Researcher: The target is the type I-E CRISPR-associated protein Cse2/CasB from Corynebacterium: MTDSSRPLWESRLGYILAQRDKAHTNPAPWRKTRAALRKGNSPHTEHWAYPEVLPYADPTFSDEQKTILIRLFALVAEFDGITQYRATEPSRHRSFGQWAFHVSSALAKAKNESFTPNPDELDAVGQRLQFLHSLDGEEALANVSRIMQLASGLPGPVPAIDFYELFRTFLYWGKGFTPASQQVRRRILRDYFSAFSTPKTESTND

The starting binder is a nanobody: DVQLQESGGGLVQAGGSLRLSCAASGSISSFEAMGWWRQAPGKEREFVARIVNRRTTELADSVKGRFTISIDSAENTLALQMNRLKPEDTAVYYCFAARPPLYWGQGTQVTVSS

Structure prediction before any mutation:
């Protein structure tokens, strides 16, 4: 306990996700927590989320990172119909860009179409991603929210997202001035476009 | 199932000192973070101070240099030493503890008269 290297926000996220998962049998705790966390989606109401989120902010977080943390927990609360991705293997991940590809694929499938990302003909998801890397963290998360709204409107199963990858991406979004920040920002679109890669005629299994 | 009880609040003249204590029903070593928030009349609850993993402290800018947060392992309590109090420090002070469930105390009133 006292020597844990795990970030406090990770522990809190795990607890919140578990509370969401149990809401069908124990709804009152989630209903209360959800109401407070959702207030974090706007500067005008975010102070209602402070007691639920800020105790878990890393002590070294900037004011910007604390605000991002509040926005991220608001997304977890708002979109409680989007389940947490659980990898079958420890090395397997679902980055935000990969998740966005799955949302695009599911939207196309709902129209009886296949999906291949095309930078010259972006769908609704791709259109929201194309400028993401140039936005500050709050503006970027507003676009993430719109993609989550699209996913929530799917007539079939909603692709599971890895909220931990989402948090890591946006908590370390930075200003875009360092190589690390630039890489975090650009990885989303790279992952989105590379997720469609189809092996030509060969199996390239892992 | 964790209960937190604040004590040590009261009325004090400006420039004076108070020491708040927060007793926990479980071992304080089990919490990832503990701290204090406050709420003045007609205002929103605001952060005051915290200890993370019983090592790293953070204080709000408005109280830096005047308040000190500490853990008394022998008494199993969290303490907030408040010096050079100002009327704007008047508020209900709430103890919190996090494991990942978040627990709050009932609050203790601090009133600083000018």

How does it sit?

Modeller: Every structure and binding effect here is computed, not measured. The nanobody covers a mostly helical patch. Its framework W37 and W104 and CDR3 F96 and L102 gather around target P51 and P55, while CDR3 also reaches target Y15 and Y56. In CDR1, E32 meets target L8 and S11, and in CDR2, R50 hydrogen-bonds to the target backbone.

Researcher: In the model, does F96K+P101K tighten or loosen the complex?

Modeller: It loosens it. These CDR3 residues originally rest on target P55 and Y15, respectively. Charged lysines may suit those rings poorly, but the candidate has no reliable pose to show it.

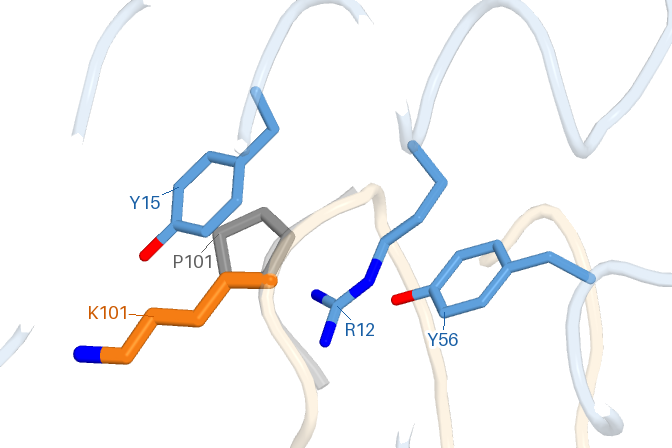
P101K overlaid on the earlier pose near target Y15, with the old side chain gray, the new one orange and target residues blue. Throughout, dashed lines are the polar contacts of just the one model drawn; the text goes by what most predictions agree on, which may be fewer bonds.

Researcher: Rate S29Y+A98I+P100F as positive, negative, or null for affinity.

Modeller: Negative, the prediction says. S29 in CDR1 has no steady contact, while A98 and P100 in CDR3 lie against target Y56 and Y15. Larger side chains might crowd that fit, though their placement is uncertain.

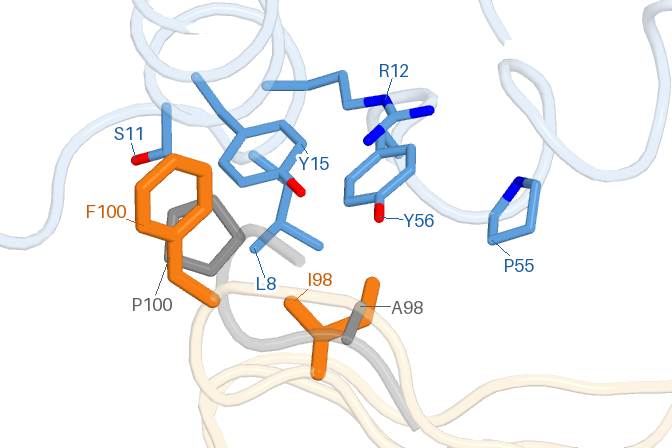
P100F and A98I with target Y15, P55 and Y56.

Researcher: If we make R50S+R99L+L102T, do we lose affinity?

Modeller: Yes, predicted affinity falls. Binder R50 bonds to the backbone of target L54, P55 and A57, and binder L102 covers target P55 and Y56, which R99 in CDR3 only grazes at Y56. Serine and threonine may be too short to substitute, but the new contacts are unresolved.

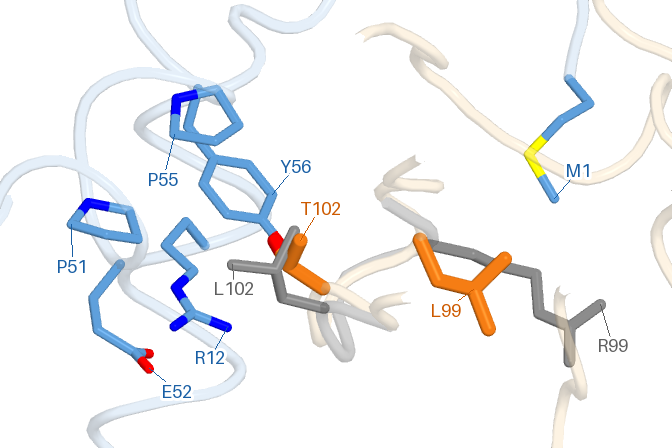
L102T and R99L overlaid on the earlier pose near target P55 and Y56.

Researcher: True or false: relative to the running best, E58H+R99G+P100I would favor binding.

Modeller: False; it is expected to disfavor binding. The mutations remove the CDR2 charge that pairs with target K66 and the proline against target Y15. Either loss could matter, as could the flexible glycine, and no dependable pose emerges.

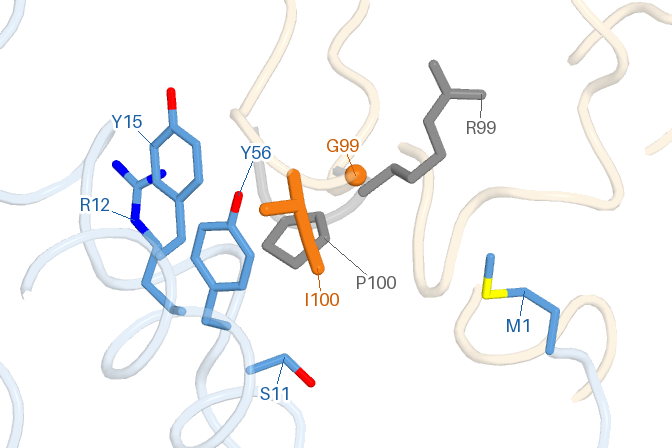
P100I and R99G overlaid on the earlier pose near target Y15 and Y56.

Researcher: Does T56N+A98P reduce the binder's affinity?

Modeller: Yes, computed affinity seems to decrease. T56 in CDR2 touches target P59, and binder A98 touches target Y56. Asparagine is more polar and proline could bend CDR3 differently, but the model cannot place this candidate with confidence.

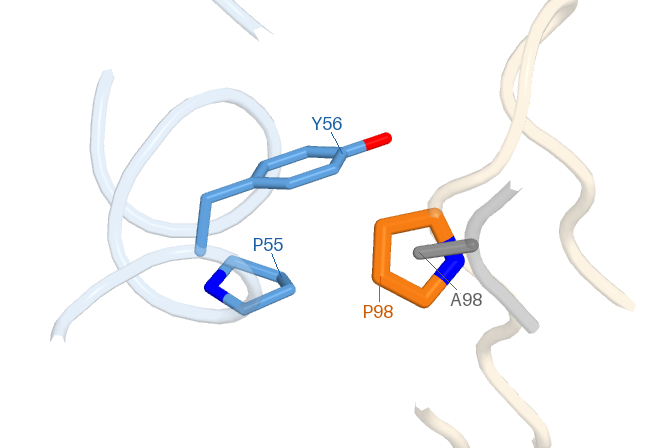
A98P overlaid on the earlier pose beside target P55 and Y56.

Researcher: With P100Y+P101I, would the complex be more or less stable?

Modeller: Less stable, by prediction. Both binder prolines lean on target Y15, and the P100 backbone bonds to target Y56. The new arrangement is unclear, though losing both rings plausibly relaxes a useful turn.

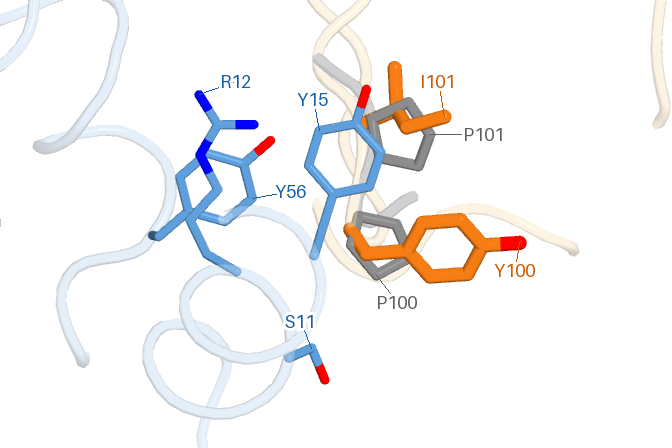
P100Y and P101I with target R12, Y15 and Y56.

Researcher: Does E32Q+F96V tighten or loosen the modelled complex?

Modeller: It tightens it, and this candidate becomes the running best. Binder Q32 keeps the contact with target L8 and the hydrogen bond to S11, so these need no negative charge. The smaller V96 loses hold of target P55. Elsewhere, binder P101 gains a backbone bond to target Y56, while binder R50 loses its bond to target L54. Neither mutation can take the credit alone.

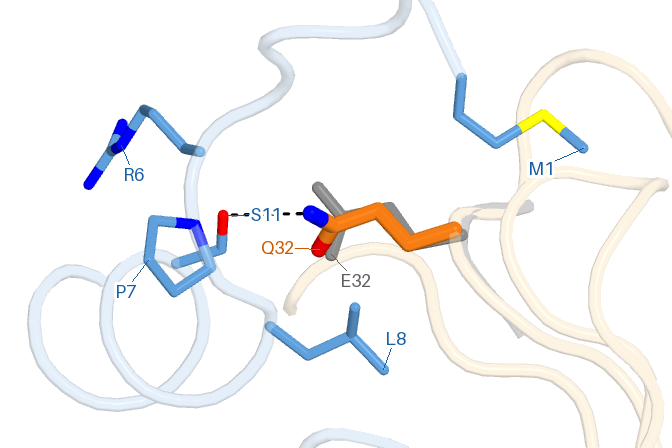
E32Q beside target L8 and S11.

Researcher: Is Q32M+V96F+P100G positive, negative, or null for affinity?

Modeller: Most likely positive, as modelled, and all three carry forward. Binder M32 trades a hydrogen bond for packing against target L8, S11 and Y56, which may suit its flexible, nonpolar chain. F96 regains target P55. G100 gives up target Y15 but keeps backbone bonds to target R12 and Y56. Binder L102 and W104 also gain contacts, while W37, V52 and T56 lose some.

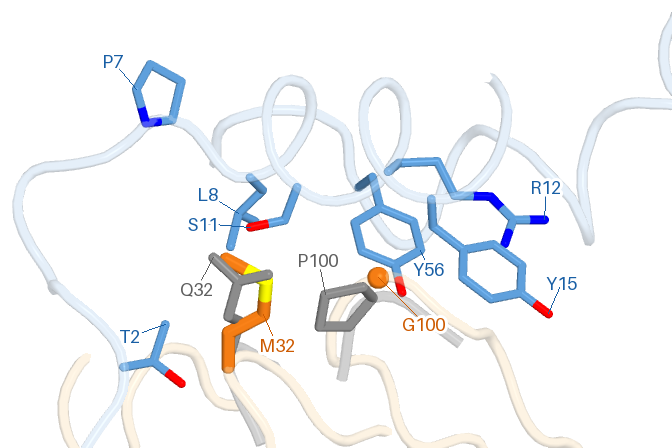
Q32M and P100G with target L8, S11, R12, Y15 and Y56.

Researcher: If we make R50L+F96Y, do we lose affinity?

Modeller: Yes, predicted affinity falls sharply. Leucine cannot reproduce arginine's hydrogen bonds to the backbone of target P55 and A57, and tyrosine adds a hydroxyl to the ring against target P55. I suspect the lost bonds, but there is no trustworthy pose to check.

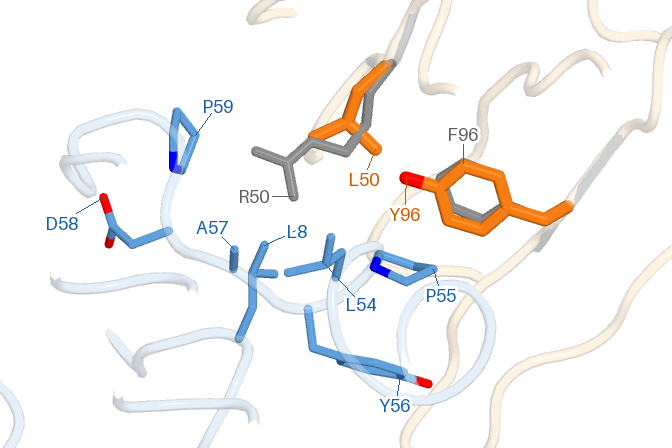
R50L and F96Y overlaid on the earlier pose near target P55 and A57.

Researcher: True or false: M32L+R99K would favor binding over the running best.

Modeller: False; predicted binding is about the same, so the running best stays. Binder L32 holds target L8 but not S11 or Y56. K99 keeps the backbone bond that R99 now makes to target Y56. In the framework, E44 gains a hydrogen bond and W104 loses one, so small changes may be cancelling.

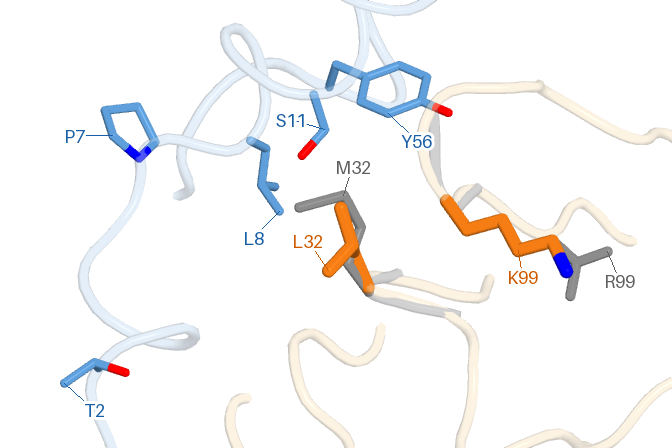
M32L and R99K with target L8, S11 and Y56.

Researcher: Does S30R+R99G reduce affinity?

Modeller: No, computed affinity seems to increase, and both mutations are kept. Position 30 in CDR1 has no steady target contact before or after, and G99 retains the backbone bond to target Y56. Binder M32, W37 and W104 each lose an interaction, so the contacts do not explain the gain.

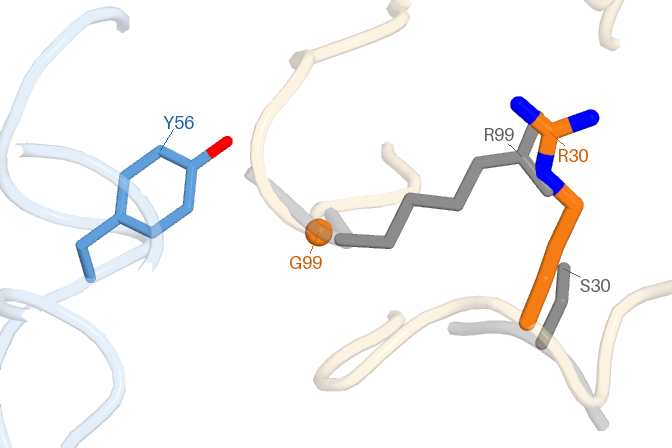
R99G and S30R with target Y56.

Researcher: If F96Y+G100P went into the binder, would the complex be more or less stable?

Modeller: More stable in the model, making this the running best. Binder Y96 still lies on target P55. The restored P100 recovers target Y15 while keeping its backbone bonds, and binder M32 regains target Y56. Proline may also steady the loop. Tyrosine's acceptability here suggests that R50L drove the earlier loss with R50L+F96Y.

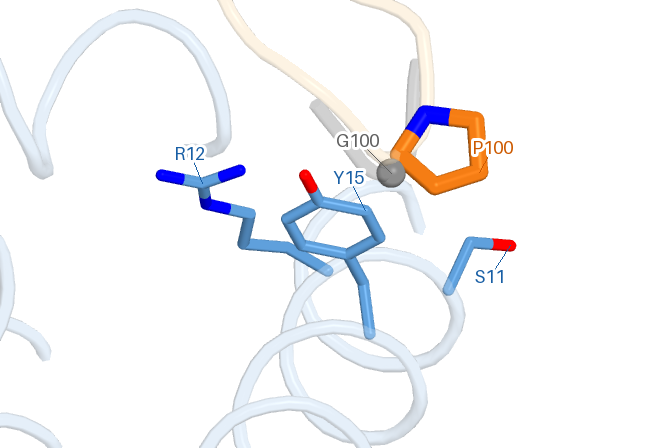
G100P beside target S11, R12 and Y15.

Researcher: In the model, does T56Y+E58Q+L102M tighten or loosen the complex?

Modeller: It loosens it greatly. Beforehand, binder T56 touches target P59, binder E58 only brushes target P59 and K66, and binder L102 nestles among target E52, P55 and Y56. Added bulk, lost charge or the loss of leucine's branched shape could each hurt; the new pose is too uncertain to say.

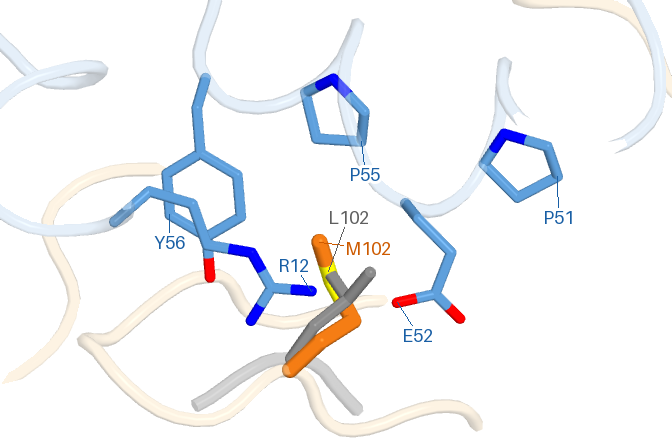
L102M among target E52, P55 and Y56.

Researcher: Rate A33P+L102F as positive, negative, or null for affinity.

Modeller: Strongly negative, by prediction. A33 in CDR1 just skims target L8 and P55, and proline there might distort the binder backbone. Phenylalanine might overfill leucine's place against target P55 and Y56. Without a settled pose, both remain guesses.

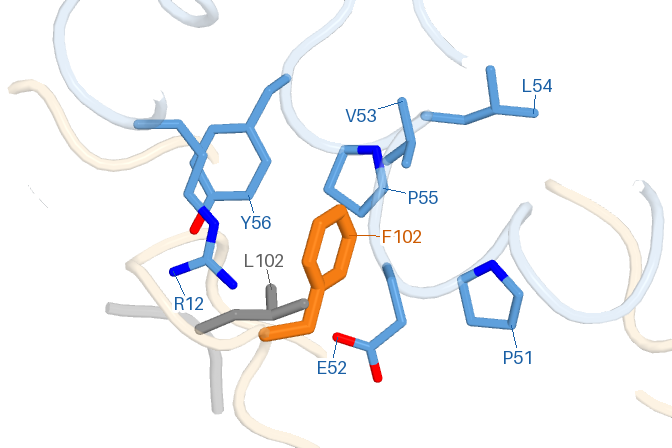
L102F overlaid on the earlier pose near target E52, P55 and Y56.

Researcher: If we make M32V+V52I+Y96F, do we lose affinity?

Modeller: Yes, expected affinity drops steeply. Binder V32 reaches only target L8, losing S11 and Y56. I52 in CDR2 keeps target L8 and P59, F96 keeps target P55, and binder E58 gains target P59. Leucine at 32 loses the same contacts in a candidate that holds steady, so contacts alone do not explain this drop.

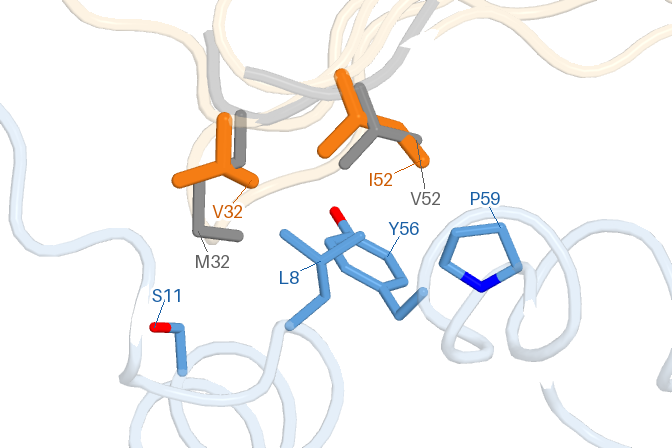
M32V and V52I with target L8, S11, Y56 and P59.

Researcher: True or false: N53F+P101V would favor binding over the running best.

Modeller: False; it is predicted to disfavor binding heavily. N53 in CDR2 grazes target S4, and F53 finds no steady partner. V101 still touches target Y15, but the backbone bonds from binder positions 100 and 101 to target Y56 disappear, as does M32's contact with it. Proline may hold the turn that aligns those bonds.

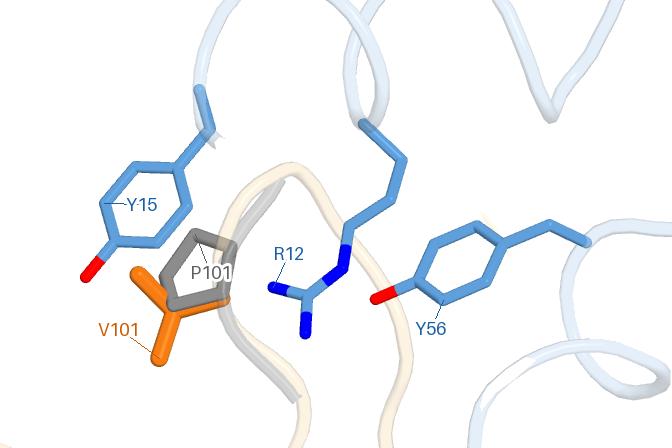
P101V with target R12, Y15 and Y56.

Researcher: Which design is best overall?

Modeller: The one carrying S30R+E32M+F96Y+R99G relative to the start. It is predicted to bind far better, with a confidently modelled interface: DVQLQESGGGLVQAGGSLRLSCAASGSISRFMAMGWWRQAPGKEREFVARIVNRRTTELADSVKGRFTISIDSAENTLALQMNRLKPEDTAVYYCYAAGPPLYWGQGTQVTVSS

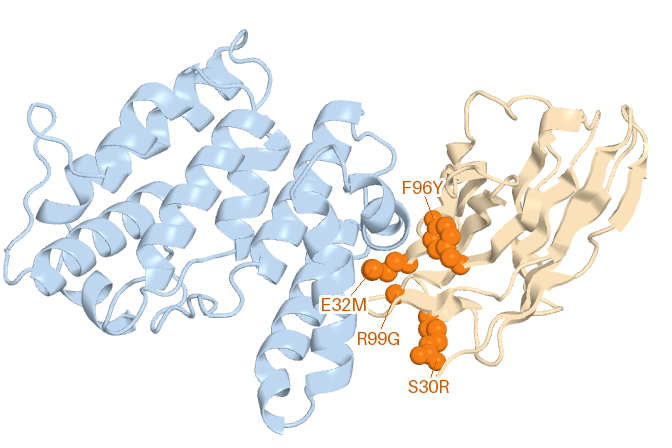
The final complex, with the target pale blue, the binder pale orange and side chains that differ from the start as orange spheres.

Researcher: What does this target want from a binder?

Modeller: The predictions favor nonpolar and aromatic cover over target P51, P55 and Y56, supplied by binder W37, Y96, A98, L102 and W104. They favor methionine at binder position 32 against target L8, S11 and Y56, and arginine at 50 to bond with the target backbone. In CDR3, G99, P100 and P101 present backbone bonds to target Y56, with the prolines resting on target Y15.

They disfavor candidates that replace binder R50, P101 or L102, enlarge A98 or T56, or put bulky side chains at 100. Because the mutations come in groups, each single-position preference is an inference.